Interviewer: The target is the ribosomal protein S18 acetylase RimI-like enzyme from Marinicella.

Target sequence: MNKMKLNDAIPMQLMPCTHQDLIGVFRWFNSEKAVFYWAGPGITYPLQIKRFKTDSKFEKSHSYVLKQGRQLLAFGQIYNRLDHCHLGRLVVSPSFRGQGVGRHLVAALLDEGQRQLGLSDGSLFVLRDNKVAMNLYQKMGFVQAEYPETIPLENCLYLRRTEKPD

Starting binder: MTEEERREVRALNRFMEFLSADFFSIRELERMLARARRLSSDDPLVRRVIRRARRMLEFKRAAA

Structure prediction before any mutation:
């Protein structure tokens, strides 16, 4: 994988994920194992547009890509879960990891959740042991919260973020 | 199946639907599979748990 650098002269924009964008996102995954770790057991490998849309309930979710010009930086989905803008299936392009793209993706998805879903608060699931993601989410104002049913996974945390003017 | 068991199976299917394989340890998957096999084999949701857990175990064991 070739590392690429962000261009500070070009803004990052979140855009609805198109058919062509999905083709680009799929190229980030070169094994069935990688797909499983990104999307879970409900997504079929090899990735194909029509099957992915069915498996992921694409029409019932809001899928976005983060771009800089024509560069595809990241992908994510938002849903209404418990009256929160829930973030899922987040992935940063292997070429752009370690450059703050994840933070921009999360911030942009939360803004989009307010605009498209009328949801000011956000939520997500994260691994307890994922220190990088945990630190990022905490800096963005996410805190651990109780989920209304027992989560059957020891390493899974539910985080919430409330919109704070101050 | 009891109501509690039914609720448990539904929760497992929901979390398997929304979460990546990273969230599921080999130990947890083995426990889930053993548990599901003791329940009704005719229940479609129980069969789905078994199928998905076995598939995840295959990938995780190959990676270990």
């Amino acid at each position: 994988m070739n590392k690429m650098k962000l261009n500070d002269a070009i803004p990052m924009q979140l855009m609805p994920c198109t058919h062509q964008d999905l083709i680009g996102v799929f190229r980030w995954f070169n094994s069935e194992k990688a797909v499983f770790y990104w999307a879970g057991p409900g997504i079929t490998y090899p990735l194909q547009i029509k099957r992915f849309k069915t498996d992921s309930k694409f029409e019932k979710s809001h899928s976005y890509v983060l771009k800089q010009g024509r560069q595809l930086l990241a992908f994510g989905q938002i849903y209404n879960r418990l009256d929160h803008c829930h973030l899922g299936r987040l992935v940063v392009s292997p070429s752009f990891r370690g450059q703050g793209v994840g933070r921009h993706l999360v911030a942009a998805l939360l803004d989009e959740g307010q605009r498209q879903l009328g949801l000011s608060d956000g939520s997500l699931f994260v691994l307890r042991d994922n220190k990088v993601a945990m630190n990022l989410y905490q800096k963005m104002g996410f805190v651990q919260a109780e989920y209304p049913e027992t989560i059957p996974l020891e390493n899974c945390l539910y985080l919430r973020r409330t919109e704070k003017p101050d | 199946m009891t109501e509690e068991e039914r609720r448990e199976v539904r929760a497992l299917n929901r979390f398997m639907e929304f979460l990546s394989a990273d969230f599921f340890s080999i130990r947890e998957l083995e426990r889930m599979l053993a548990r599901a096999r003791r329940l009704s084999s005719d229940d479609p949701l129980v069969r789905r748990v078994i199928r998905r857990a076995r598939r995840m175990l295959e990938f995780k064991r190959a990676a270990a």

Designer: Every structure and every effect on binding discussed here is computed, not measured.

Interviewer: Suppose K60F is introduced into the binder's third helix. What happens to its binding?

Designer: It is predicted to weaken sharply. In the parent, K60 only grazes the target's Y37, and with phenylalanine there the complex can no longer be modelled reliably. That slight contact doesn't explain so large an effect. The parent stays.

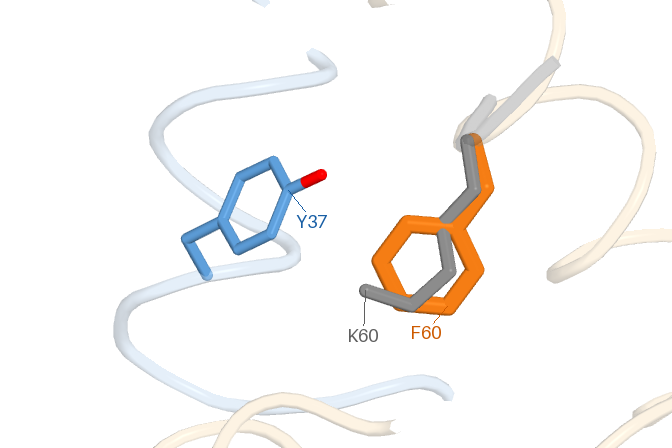
K60F laid onto the parent's pose near target Y37, with the old side chain gray, the new one orange and target residues blue. Each close-up shows one of several predicted models, with close polar atoms joined by dashes; a bond that most other predictions lack is treated as absent in the text.

Interviewer: How do F15Y, F23H and F24Y together alter the way the binder recognises the target?

Designer: Predicted recognition worsens greatly, and the binding mode becomes uncertain. In the parent, F15 of the first helix rests against the target's F125, Y147, E149, I151 and P152. In the following loop, F23 meets target F125, V126, L127 and C156, while F24 meets L153. Each mutation adds polarity against a mostly nonpolar surface, which may be the trouble, though I can't single one out.

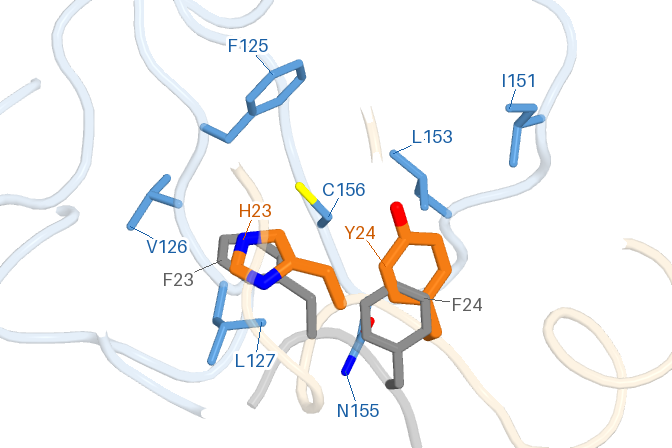
F23H and F24Y with target residues including F125, L127, L153 and C156.

Interviewer: Does A21D, in that loop, represent an improvement?

Designer: No, it is a large predicted regression, with no dependable placement on the target. A21 lies against the target's F36 and Y37, and its backbone hydrogen bonds to that of F36. A carboxylate so close to aromatic rings would probably lose water without gaining a charged partner.

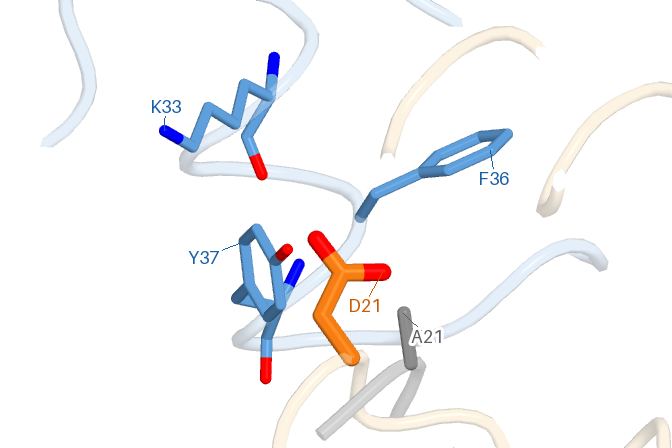
A21D laid onto the parent's pose beside target K33, F36 and Y37.

Interviewer: Is F24A favourable or unfavourable for binding?

Designer: Strongly unfavourable in the prediction, which no longer settles on a clear complex. Alanine is too short to replace the ring that covers the target's L153. That ring may also support the binder's loop, so its value could go beyond the direct contact.

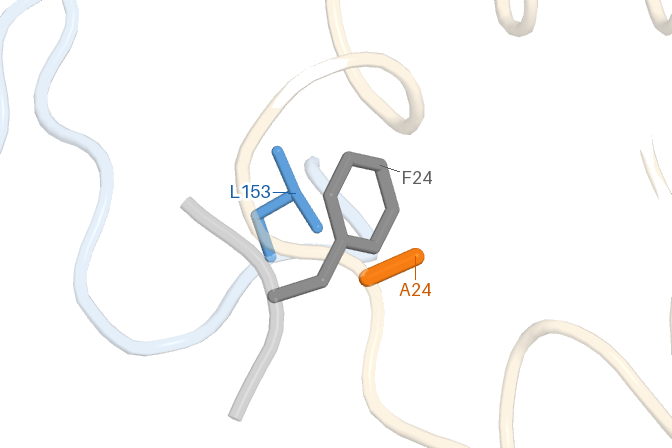
F24A beside target L153.

Interviewer: Would the binder bind better or worse after E17S, in the first helix?

Designer: Much better, by prediction, and this mutant becomes the parent. E17 only skims the target's D55, K57 and R89. With serine, the backbone here hydrogen bonds to R89, and binder L19 gains contact with target C156. Removing a long, charged side chain that does little may let this stretch sit closer.

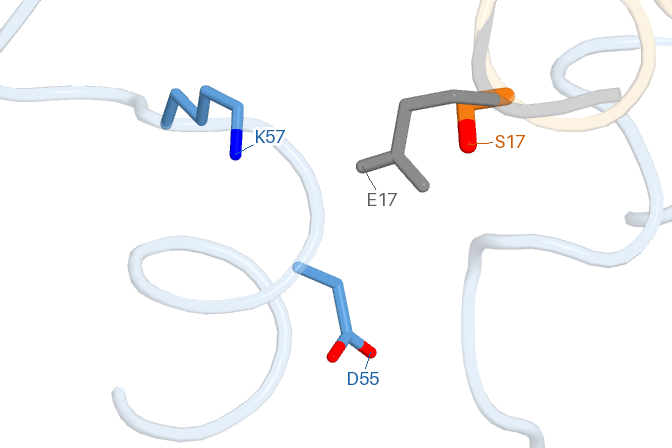
E17S with target D55 and K57.

Interviewer: Suppose A11I is added in the same helix. What happens?

Designer: Binding would likely improve, so A11I is carried forward. Alanine hardly reaches the target's E149, whereas isoleucine rests on P152. Binder F15 loses its contact with E149, but the added nonpolar contact with the proline ring plausibly outweighs that.

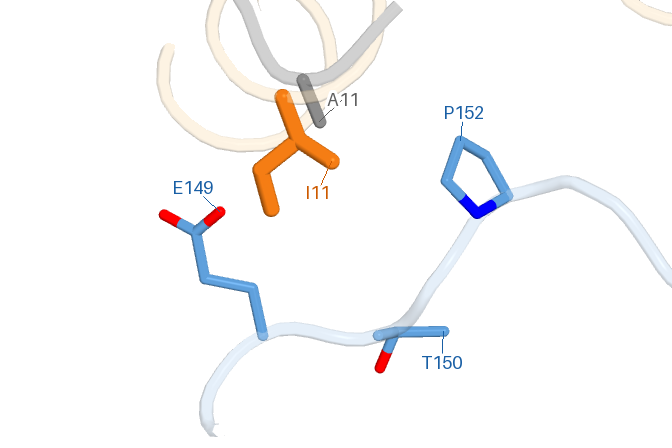
A11I with target E149, T150 and P152.

Interviewer: How do S20D, A21L and E28L together alter recognition?

Designer: It is expected to worsen greatly, and the model gives no trustworthy arrangement. In the parent's loop, S20 touches the target's Y37 and W38 and hydrogen bonds to the Y37 backbone, while A21 sits against F36 and Y37. E28, in the second helix, meets target L153 and hydrogen bonds to the E154 backbone. Charge or bulk may disrupt the loop, and leucine cannot make E28's bond, but these effects can't be separated.

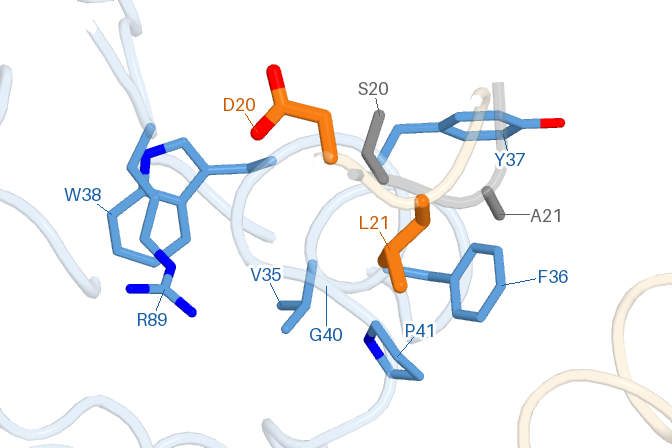
A21L and S20D with target residues including F36, Y37 and W38.

Interviewer: Is F18E, in the first helix, an improvement?

Designer: Yes, a predicted improvement, and it joins the parent. Phenylalanine leans on the target's R81, while glutamate forms a salt bridge with it and a hydrogen bond to Y79. Binder F15 also reaches target L153, although S20 loses its bond to the Y37 backbone. This polar spot seems to suit a carboxylate better than a bulky ring.

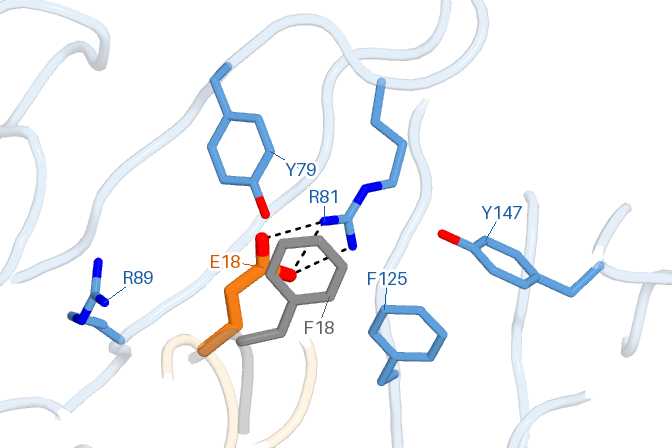
F18E with target residues including Y79, R81 and R89.

Interviewer: Is R31Y, in the second helix, favourable or unfavourable?

Designer: Very unfavourable, as modelled. R31 forms a salt bridge with the target's E154, and tyrosine finds no lasting contact. Binder S20 regains its bond to the Y37 backbone, but that doesn't compensate. The positive charge may matter partly because binder E28 sits close to the like-charged E154.

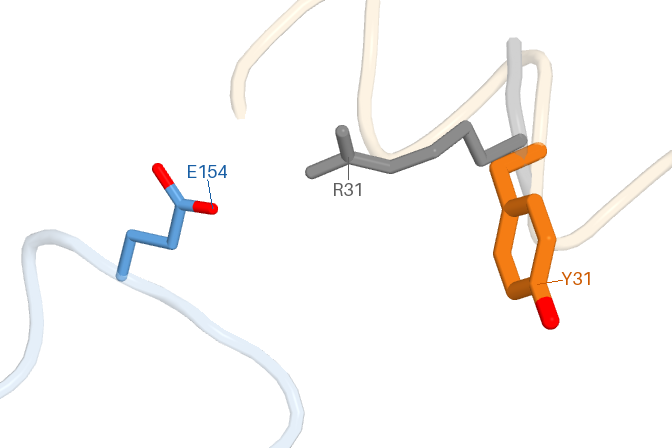
R31Y near target E154.

Interviewer: Would binding be better or worse after E18L?

Designer: Worse, the prediction suggests, so glutamate stays. Leucine touches the target's R81 but gives up the salt bridge and the bond to Y79. Elsewhere, binder F15 loses L153, S20 loses Y37, and A21 loses its backbone bond to F36. A large nonpolar side chain here may unsettle its neighbours.

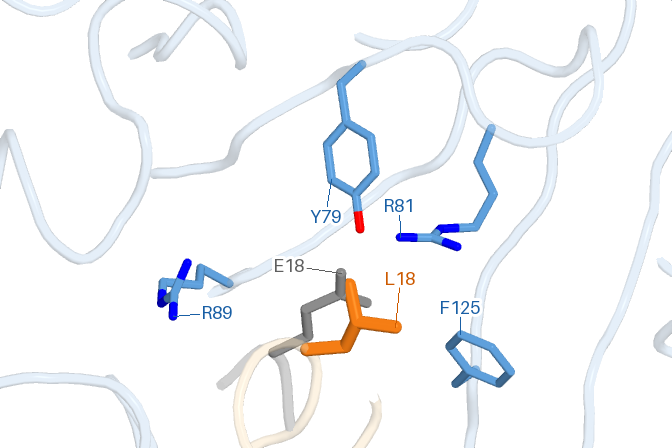
E18L with target Y79, R81, R89 and F125.

Interviewer: Suppose L12A is introduced into the first helix. What happens?

Designer: Probably little change in predicted binding, and the parent is kept. Leucine touches the target's P152, and alanine has no consistent partner. Binder I11 and F15 also cover that proline, which may make L12 dispensable.

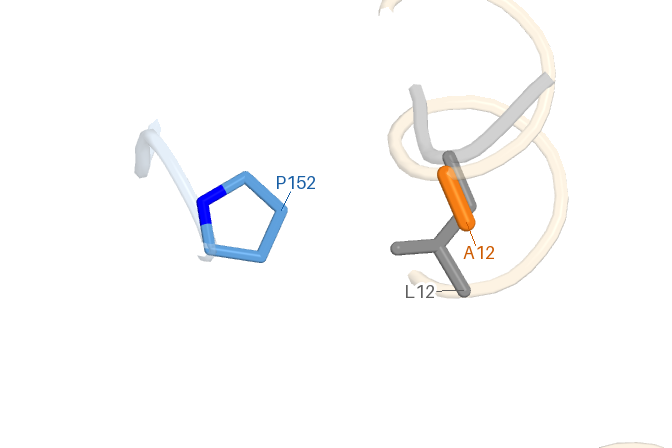
L12A near target P152.

Interviewer: How does D22G, in the loop, alter recognition?

Designer: Modelled recognition worsens. Aspartate lies against the target's Y37 and L127, which glycine scarcely reaches. Binder S20 recovers its bond to the Y37 backbone, but the lost contact, and perhaps a more flexible loop, seem to cost more.

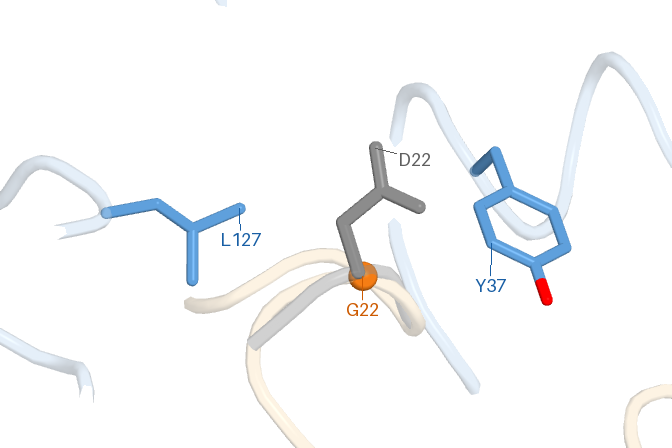
D22G with target Y37 and L127.

Interviewer: Do M16L, R52L and M56L together represent an improvement?

Designer: Yes, binding is predicted to improve, and all three enter the parent. Position 16 stays at the fringe of the target's P41 and G42. In the third helix, L52 keeps arginine's contact with P41 and adds G42, while L56 meets F36 and P41 as methionine does. Binder R55 gains a hydrogen bond to the P41 backbone, R14 gains contact with target R81, and F59 trades target E32 for Y37. Leucines may fit this uncharged patch more snugly, but the credit belongs to the set.

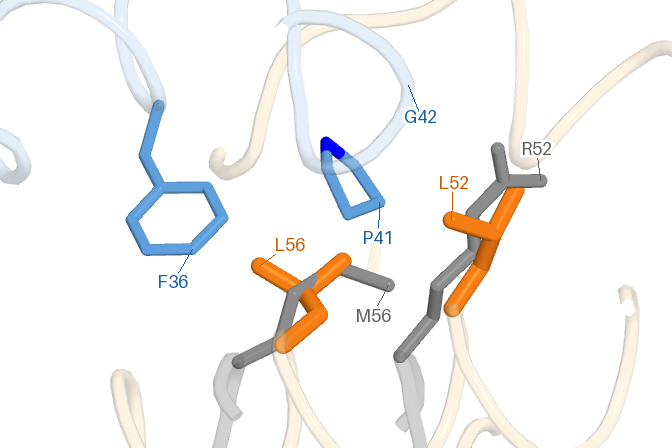
M56L and R52L with target F36, P41 and G42.

Interviewer: Is R14E, in the first helix, favourable or unfavourable?

Designer: Neither; it looks neutral in the prediction, so arginine stays. R14 forms a salt bridge with the target's E149 but lies near the like-charged R81. Glutamate pairs with R81 instead. Binder S20 picks up target A39 while F15 loses Y147. With both charges nearby, the trade appears roughly even.

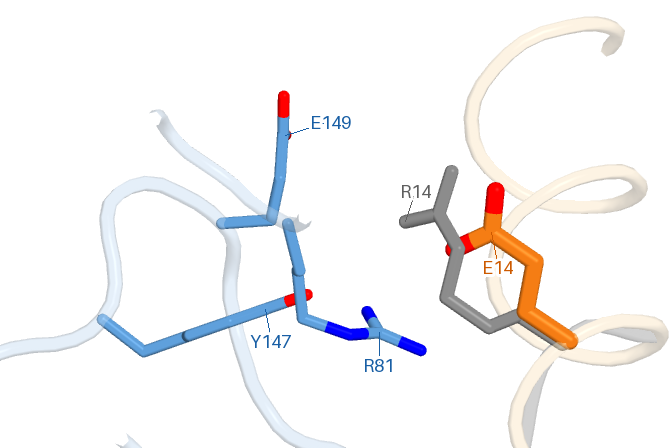
R14E with target R81, Y147 and E149.

Interviewer: Would the binder bind better or worse after F15L, L16M and S20F?

Designer: Far worse, by prediction. F15 spans the target's F125, Y147, I151, P152 and L153, of which leucine keeps only F125. Methionine at 16 remains peripheral, and F20 meets Y37 and W38 as serine does. Binder M32 also loses target P152. The missing ring at 15 is a plausible cause, but no mutant tests it alone.

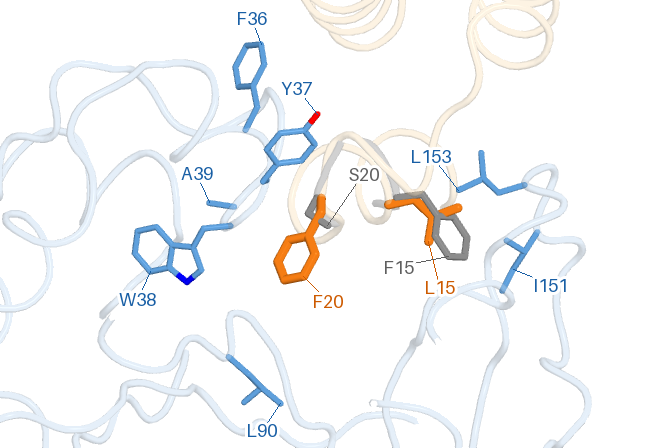
F15L and S20F with target residues including Y37, W38, I151 and L153.

Interviewer: Suppose E18V is introduced. What happens to binding?

Designer: It is expected to stay about the same, and the parent is retained. Valine gives up the salt bridge to the target's R81 and only brushes A39 and R89, while binder S20 gains contact with A39. So that bridge looks dispensable, at least in this parent. Valine may avoid crowding that leucine causes, though the two are tested in different parents.

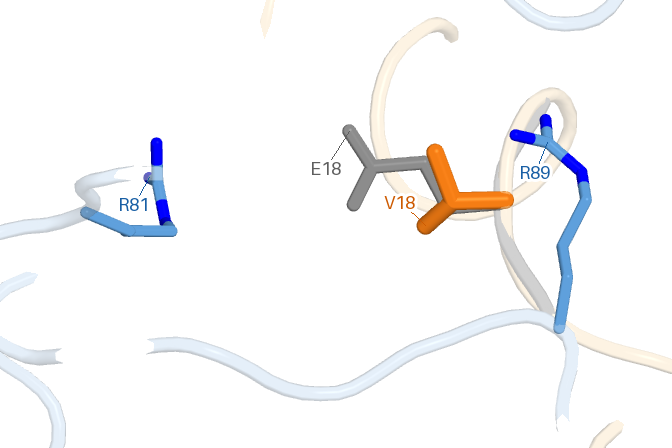
E18V with target R81 and R89.

Interviewer: Which design is best overall?

Designer: The one carrying A11I, M16L, E17S, F18E, R52L and M56L. It is predicted to bind far better than the starting binder, with a confidently modelled interface.

Its sequence is: MTEEERREVRILNRFLSELSADFFSIRELERMLARARRLSSDDPLVRRVIRLARRLLEFKRAAA

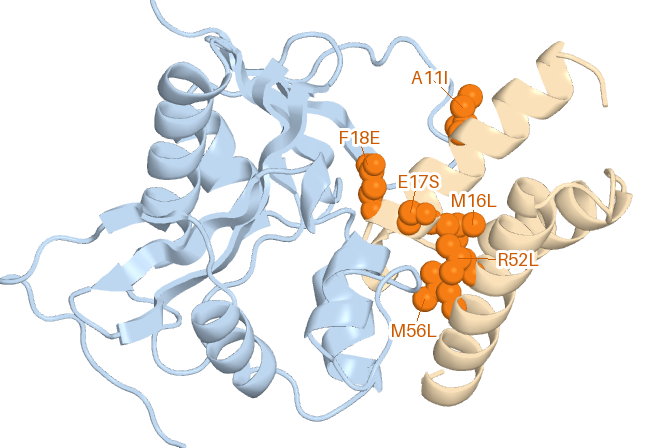
The final complex, with the target pale blue, the binder pale orange and side chains that differ from the start as orange spheres.

Interviewer: What does this target want from a binder?

Designer: The predictions favour nonpolar cover over two patches. On the target's F125, L127, I151, P152 and L153, they favour phenylalanines at binder positions 15, 23 and 24, with isoleucine at 11. Of those rings, only F24 is tested alone. Around the target's F36, Y37 and P41, they favour a loop keeping S20, A21 and D22, with leucines at 52 and 56, adopted together with L16. Binder R55 and F59 also contact this patch but are never varied.

At the polar edges, they favour a small serine at binder position 17 and glutamate at 18, near the target's R89 and R81, although valine at 18 does about as well. They also favour keeping binder R31, even though its bridge to target E154 isn't a steady feature of the final model. Position 12 tolerates alanine, and 14 takes either charge.

The predictions disfavour aspartate at 21, glycine at 22, alanine at 24, leucine or phenylalanine at 18, and aromatic replacements for R31 or K60. Combinations that shrink the binder's phenylalanines, make them more polar, or add bulk at 20 and 21 also fare poorly in the models.